The target was 50S ribosomal protein L17, with the sequence: MSSHKKLTKRFSRRNGPKKMLIKGLLVNLINNESIVTTKSKAFEIKRHFDKSITLAKKNDLNSLRILIARLSNKDAAIKLVKDIAPKFQTRNGGYTSVVKMPNRQGDNSPMALIKII

The starting nanobody, numbered sequentially rather than by an antibody scheme, was: QVQLVESGGGLVQPGGSLRLSCAASGFTVSTADMGWFRQDPGKEREFVAALGRKNGNTAYADSVKGRFTISRDNAKNTLYLQMNNPKPEDTAVYYCARFEVIRVRGRPELEYYWGQGTQVTVSS

Here is the predicted structure of the unmutated complex.
């Protein structure tokens, strides 16, 4: 019960706006095959993209319905299933490269490029 | 052969505006990830803004977000940087770049094609 203990507010339950931003960036990656964003968002997008590719590889109607719902974008989900995922049928994981952009010292948000392999 | 030629640099007052142009040849700008970088004397080049291929998205360094706008004109095969409300710390040589992910000894890295640069000086 001491006021000089460490802060205990390390966890946030406010993920709604972040999920919408990540969803939009994920759709952009699918459509353009590369995007530049912050390093932290690039790694978050990488995780979600890997899960989406794993699902898209099933190439069935149920998987497509799930992807449309997750992406909130039918065209991106179709592109993922029909155009992108077939390239990775023999690969498990590691579907993107993330490369740091040279940032000015003191910038709060280092930038990175994420690209579909 | 890929060539990038920057123009439009010069002296600008704080709070003014300046538009940089990058004329590209040897490739179509909409097929490549492109951007603007800047360099202070004796320092490494630093990211300013990027525009992705196709219907690509824009990205900006925190220091320029809300003030600079990257764009391209596909008919002119030209990339632009609109610099609004420049500050003295924006003084630098600005480089247009095409960049691409390559692998060097198994690691992903960026390969750049650079222009010659254009000087921007923001008077104090």
């Amino acid at each position: 019960m001491s006021s000089h203990k460490k802060l205990t507010k390390r966890f946030s339950r406010r993920n709604g706006p972040k999920k919408m931003l990540i969803k939009g960036l994920l759709v952009n990656l699918i459509n353009n095959e590369s995007i530049v964003t912050t390093k932290s968002k690039a790694f978050e997008i990488k995780r979600h993209f890997d899960k989406s590719i794993t699902l898209a590889k099933k190439n069935d109607l149920n998987s497509l319905r799930i992807l449309i719902a997750r992406l909130s974008n039918k065209d991106a989900a179709i592109k993922l299933v029909k155009d992108i995922a077939p390239k990775f049928q023999t690969r498990n994981g590691g579907y993107t490269s993330v490369v740091k952009m040279p940032n000015r010292q003191g910038d709060n948000s280092p930038m990175a490029l994420i690209k579909i392999i | 052969q890929v060539q990038l030629v920057e123009s439009g640099g010069g002296l600008v007052q704080p709070g003014g505006s300046l538009r940089l142009s990058c004329a590209a040849s040897g490739f179509t700008v909409s097929t490549a990830d492109m951007g603007w970088f800047r360099q202070d004397p004796g320092k490494e080049r630093e990211f300013v803004a990027a525009l992705g291929r196709k219907n690509g998205n824009t990205a900006y360094a925190d220091s320029v977000k809300g003030r600079f706008t990257i764009s391209r004109d596909n008919a002119k095969n030209t990339l632009y940087l609109q610099m609004n409300n420049p500050k003295p710390e924006d003084t630098a040589v600005y480089y247009c770049a095409r960049f691409e992910v390559i692998r060097v000894r198994g690691r992903p890295e960026l390969e750049y094609y650079w222009g010659q640069g254009t000087q921007v000086t923001v008077s104090s």

Nothing was measured experimentally, and all structures and effects on binding are computational predictions.

## Design 1: D33K/A50I/F99L/P108F

These edits spanned all three binder CDRs. Originally, D33 hydrogen-bonded to target S34, A50 lay against target V36, F99 against V36, M101 and L113, and P108 against S97 and V99. The variant was predicted to bind far worse, and the starting sequence remained the baseline. It could not be placed reliably on the target. A charge reversal and several reshaped nonpolar contacts were all plausible causes, but their effects could not be separated.

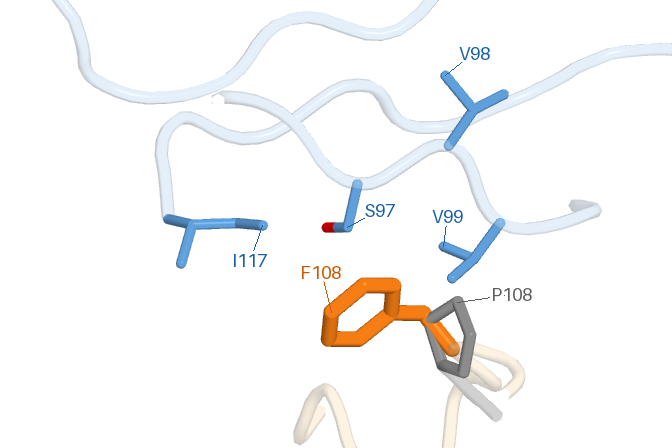
P108F is shown with target S97, V98, V99 and I117, with the old side chain in gray, the new one in orange and target residues in blue. Only one of the repeated predictions is pictured each time, with dashes for its possible hydrogen bonds; a bond that most other predictions lack is treated as absent in the text.

## Design 2: N55G

In CDR2, binder N55 formed a hydrogen bond through its backbone to target N32. The predicted result of N55G was improved binding, and the edit entered the baseline. Glycine only grazed N32, while binder N57 gained contact with target I35 and binder R103 lost its hydrogen bond to target S97. Glycine permits backbone angles that most residues disfavor, so the loop may have settled more comfortably.

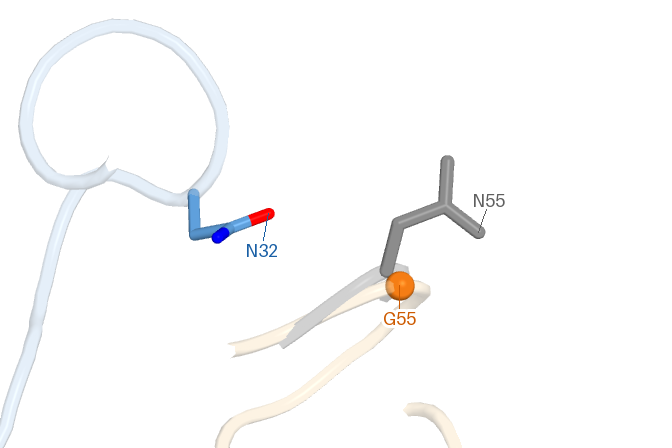
N55G is shown beside target N32.

## Design 3: G52L

Binder G52, also in CDR2, had no persistent contact with the target. With G52L, recognition was expected to improve, and the edit was carried forward. Leucine rested on the target strand at S34, I35 and V36, probably burying surface that glycine had left uncovered.

Nearby, binder K54 gained contact with target N32 and a salt bridge to E33, and binder N57 exchanged its contact with target I35 for a hydrogen bond to N28. Binder D33 and A50 lost their respective hydrogen bond and packing with target S34 and V36, losses that the gains apparently outweighed.

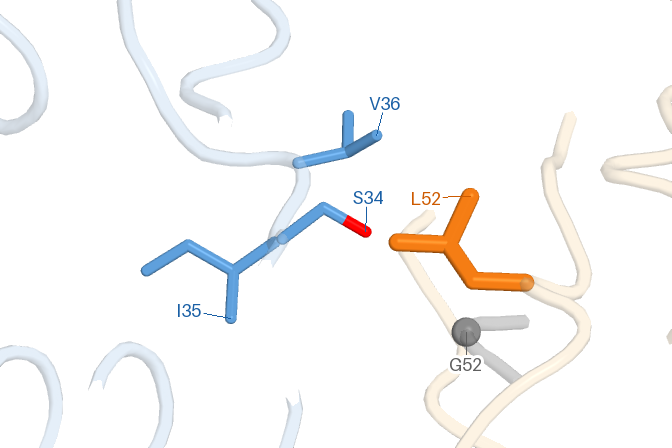
G52L is shown with target S34, I35 and V36.

## Design 4: L52D

Binder L52, now lying across target S34, I35 and V36, was changed to aspartate. Here the edit sharply lowered predicted binding, and leucine was retained. No dependable bound arrangement emerged. A likely explanation was the loss of nonpolar packing, together with the cost of stripping water from a carboxylate beside I35 and V36.

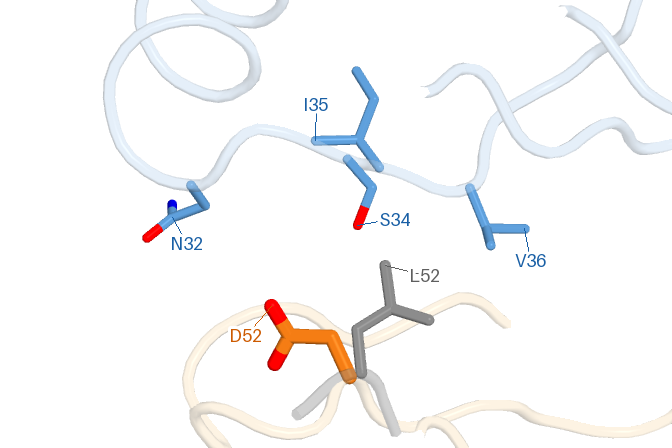
L52D is superimposed on the earlier design's pose, with target N32, S34, I35 and V36.

## Design 5: E109Y

In CDR3, binder E109 made only glancing contact with target V99. The E109Y variant was predicted to bind about as well as the baseline and was not adopted. Tyrosine remained just as marginal to V99, although binder D62 gained packing against target S109. Position 109 seemed too peripheral for an aromatic ring to find useful surface.

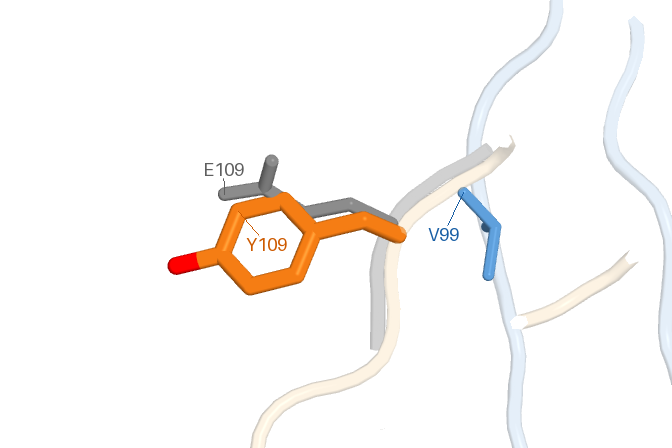
E109Y is shown beside target V99.

## Design 6: A50P

Binder A50 in CDR2 only brushed target V36 in the baseline. For A50P, the computed outcome was poorer binding, so alanine stayed. Proline did pack against V36, but the framework contacts changed as well. Binder R38 and E46 reached target Q105 and binder F47 gained a backbone hydrogen bond with target N103, whereas binder F37 lost its packing on target M101, as did E46 on target N103 and R104. Proline's constrained backbone may have disturbed the fit of the adjoining framework.

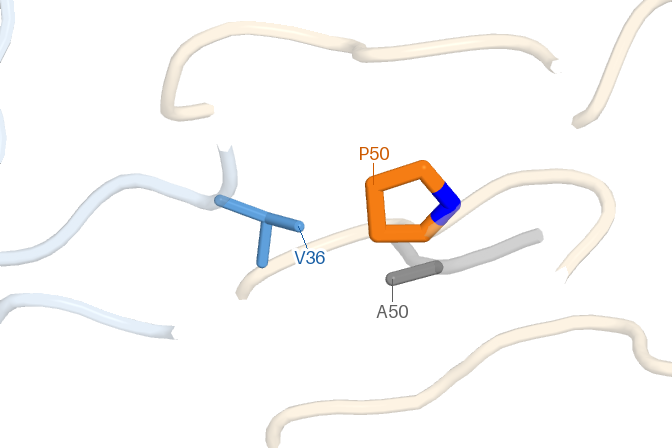
A50P is shown beside target V36.

## Design 7: L52F

This edit put an aromatic ring in place of the binder leucine that covered target S34, I35 and V36. With L52F, recognition was predicted to deteriorate markedly, and the baseline stood. Phenylalanine contacted target S34 and L113 instead. Binder D33 gained a salt bridge to target K115, but binder E46 lost its own to target R104, and binder F47 left target M111. The ring was probably too bulky to fit without unsettling distant contacts.

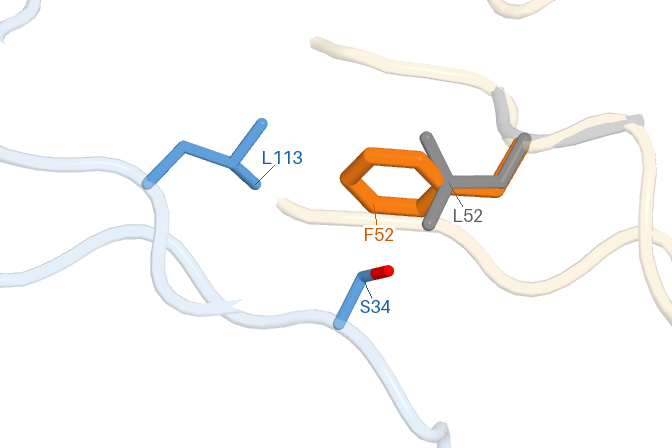
L52F is shown with target S34 and L113, with the old binder superimposed on the new pose.

## Design 8: R53W/K54R/G56D/Y112F

In CDR2, binder R53 lay near the similarly charged target K115, and binder G56 had no stable partner. Binder K54 touched target N32 and formed a salt bridge with E33, but was also close to target K79. In CDR3, binder Y112 skimmed target M101 and P102. Here the combined edits raised predicted binding, and all four joined the baseline.

Neither W53 nor D56 made lasting contact. R54 kept the packing on target N32 without the salt bridge, F112 settled against target P102, and binder R45 gained a backbone hydrogen bond with target N103. Reduced repulsion from the target lysines and closer packing at P102 could both have helped, but no edit was tested alone.

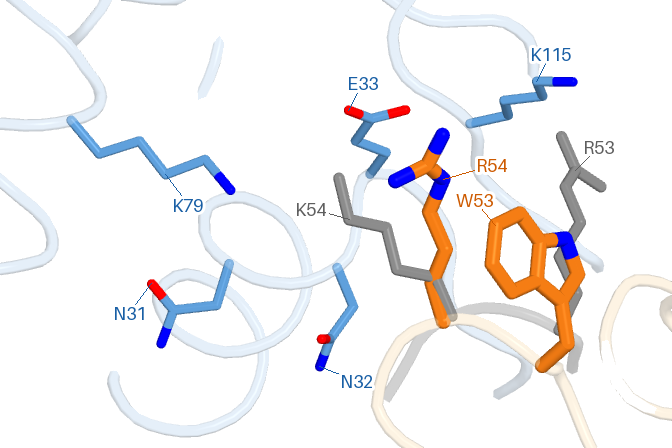
K54R and R53W are shown with target N31, N32, E33, K79 and K115.

## Design 9: L52F

L52F was applied to the updated baseline, in which binder L52 still spanned target S34, I35 and V36. The variant was predicted to bind far worse and was set aside. The ring now touched target S34, V36 and L113, but not I35. Binder F47 again lost target M111, and binder R45 lost its backbone bond to target N103. A similar result in two backgrounds strengthened the inference that this site required a particular shape as well as hydrophobicity.

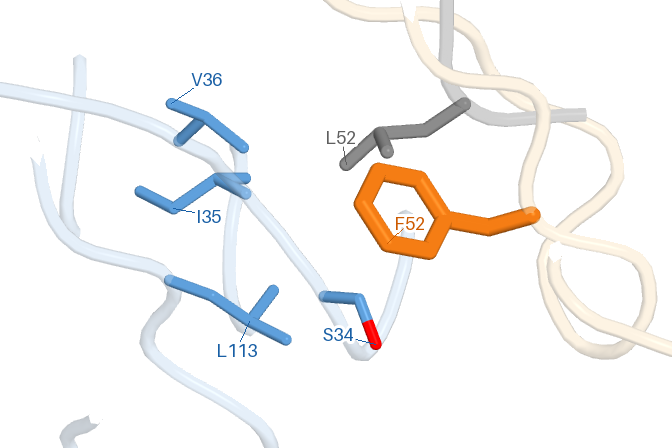
L52F is shown with target S34, I35, V36 and L113.

## Design 10: R54W

Binder R54 in CDR2 rested against N32, on a target helix. The predicted consequence of R54W was much poorer binding, and arginine was kept. Tryptophan still contacted N32, but the binder shifted on the target. The local contact did not explain the size of the loss, although a rigid ring may have been harder to accommodate than flexible lysine or arginine.

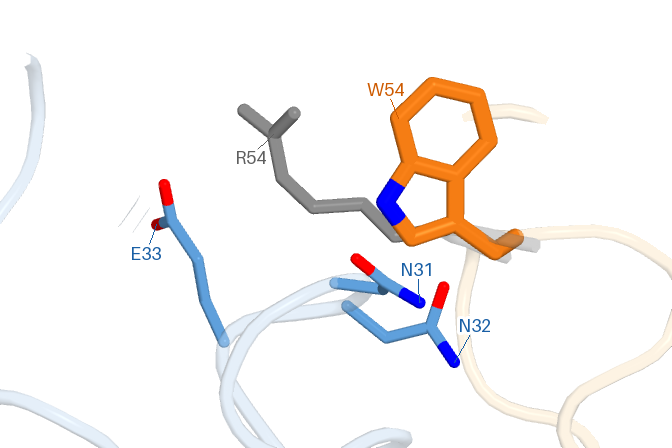
R54W is shown with target N31, N32 and E33.

## Design 11: L110D

In CDR3, binder L110 packed against the nonpolar target residues V99 and M101. With L110D, recognition was expected to deteriorate severely, and the edit was discarded. The complex could no longer be modelled with confidence. Aspartate presumably removed hydrophobic packing while bringing a charge to a patch poorly suited to it.

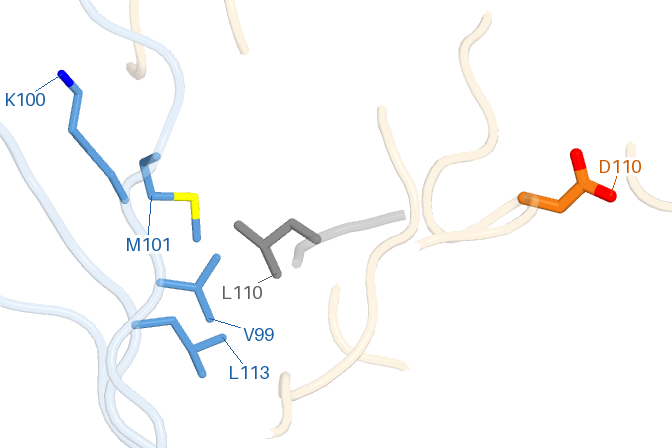
L110D is superimposed on the earlier design's pose, with target V99, K100, M101 and L113.

## Design 12: E109I

Binder E109, still at the fringe of target V99, was replaced by isoleucine. Here the edit kept predicted binding roughly steady, and the baseline was unchanged. Isoleucine scarcely reached V99 either. The similar behavior of acidic, aromatic and aliphatic residues suggested that this side chain contributed little to the interface.

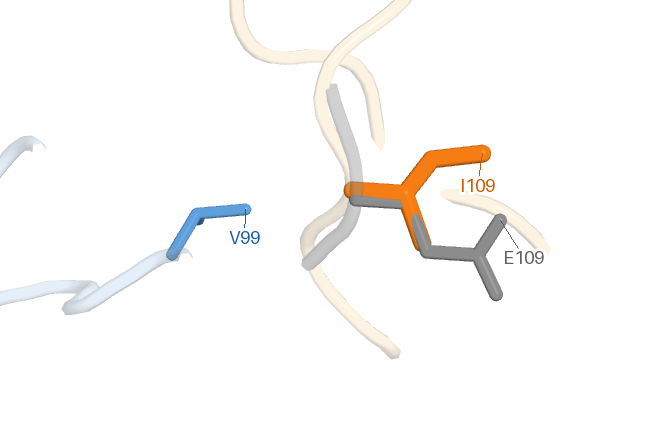
E109I is shown beside target V99.

## Design 13: L110T

Threonine replaced binder L110, which lay against target V99 and M101. The L110T variant was predicted to bind far worse, so leucine remained. Threonine kept V99 and hydrogen-bonded to the backbone of target K100, but lost M101. Binder K43 and E46 gained contact with target Q105, while binder R45 lost its bond to target N103 and E46 its packing on target N103 and R104. Together with L110D, this suggested a need for nonpolar reach that a new hydrogen bond could not replace.

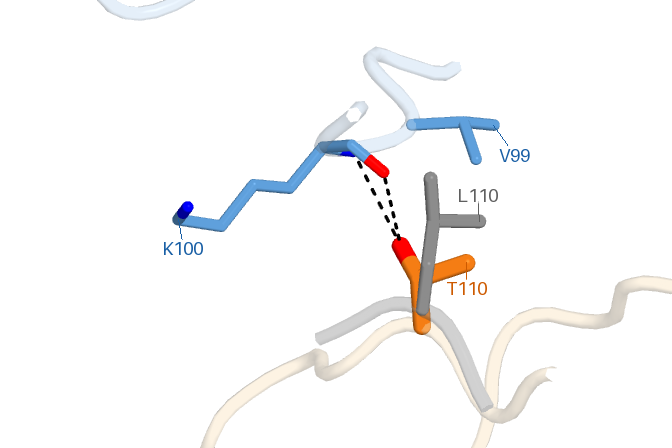
L110T is shown with target V99 and K100, with the old binder superimposed on the new pose.

## Design 14: R103Y

Binder R103 in CDR3 had by this stage regained its hydrogen bond to target S97. For R103Y, the prediction was essentially unaffected binding, and arginine was retained. Tyrosine also hydrogen-bonded to S97, while binder K43 came near the like charge of target R104. Preserving the hydrogen bond may have been sufficient, with no evident need for a positive charge at this position.

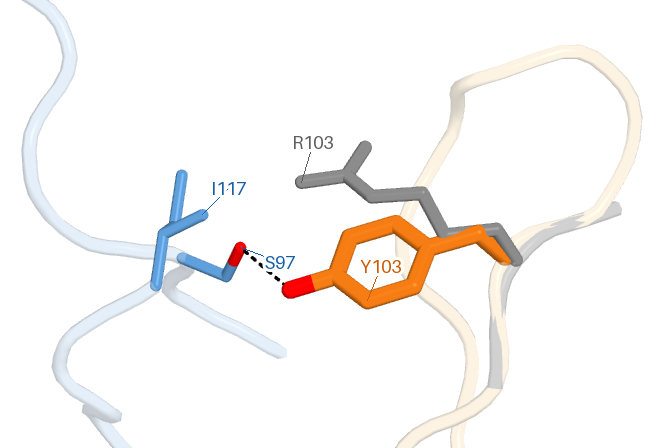
R103Y is shown with target S97 and I117.

## Design 15: L52R

Arginine was substituted for binder L52, the CDR2 contact with target S34, I35 and V36. With L52R, recognition was predicted to deteriorate greatly, and the baseline kept leucine. Arginine packed against S34 and hydrogen-bonded to its side chain and backbone, but gave up I35 and V36. Binder N57 also lost its bond to target N28. The added polar contacts apparently could not repay the lost nonpolar packing.

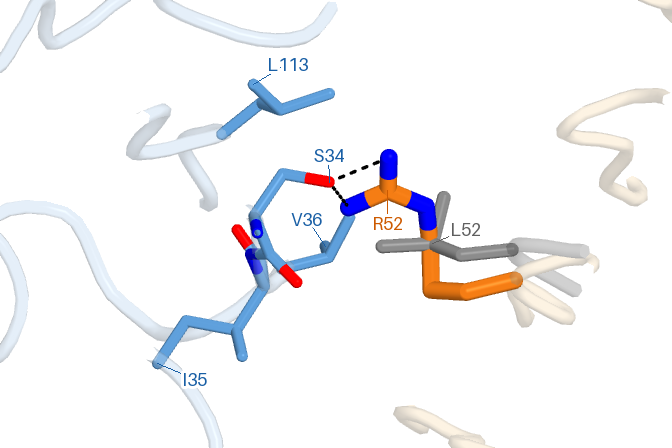
L52R is shown with target S34, I35, V36 and L113.

## Design 16: F112G

This edit removed the CDR3 side chain of binder F112, which rested on target P102. Here F112G lowered predicted binding substantially, and phenylalanine was kept. No reliable placement on the target was found. Aromatic rings pack well against proline, and losing that contact, perhaps along with some loop rigidity, was a likely cause.

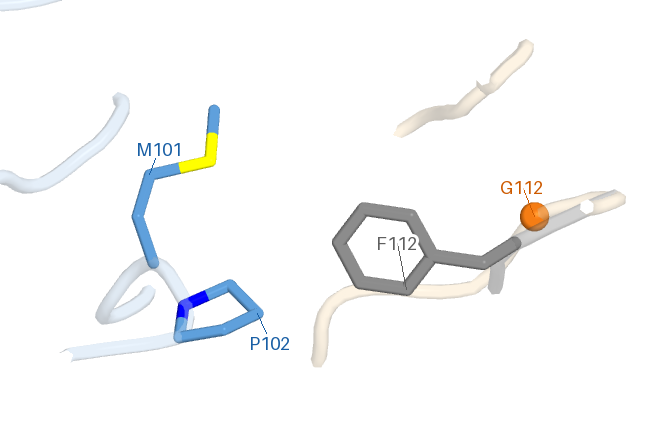
F112G is superimposed on the earlier design's pose, with target M101 and P102.

## Preferences of the target

The best design overall was design 8, which carried G52L/R53W/K54R/N55G/G56D/Y112F relative to the start. It was predicted to bind far better than the starting nanobody, and its interface was modelled with confidence.

Its sequence was: QVQLVESGGGLVQPGGSLRLSCAASGFTVSTADMGWFRQDPGKEREFVAALLWRGDNTAYADSVKGRFTISRDNAKNTLYLQMNNPKPEDTAVYYCARFEVIRVRGRPELEFYWGQGTQVTVSS

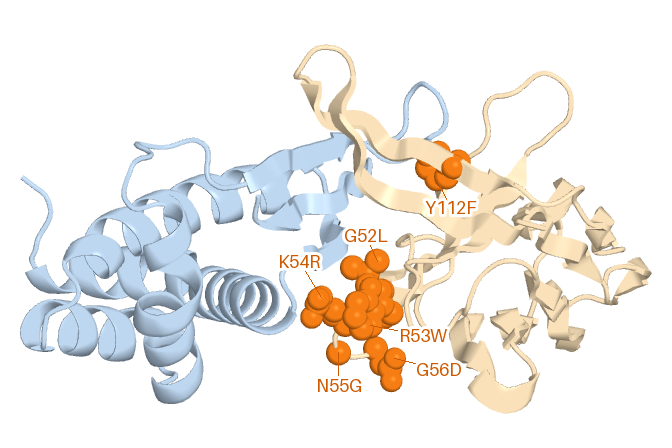
The whole final complex is shown with the target in pale blue, the binder in pale orange and the side chains that differ from the start as orange spheres.

The predictions favored well-fitted nonpolar side chains at three binder positions: leucine at 52 across target S34, I35 and V36, leucine at 110 on target V99 and M101, and an aromatic ring at 112 on target P102. They also favored glycine at 55 and a flexible residue such as arginine at 54. Position 103 accepted either of two hydrogen-bonding side chains, and position 109 was indifferent to those tried.

Other modelled contacts were never tested individually. Binder F99, V101 and P108 covered the target strands, framework F37 and F47 gathered around target M101, framework D40 and E46 formed salt bridges with target R104, and the backbones of binder R45 and F47 paired with the target loop at N103 and P102. The predictions favored preserving this arrangement and avoiding charged or aromatic residues at 52, short polar residues at 110, proline at 50, tryptophan at 54 and glycine at 112.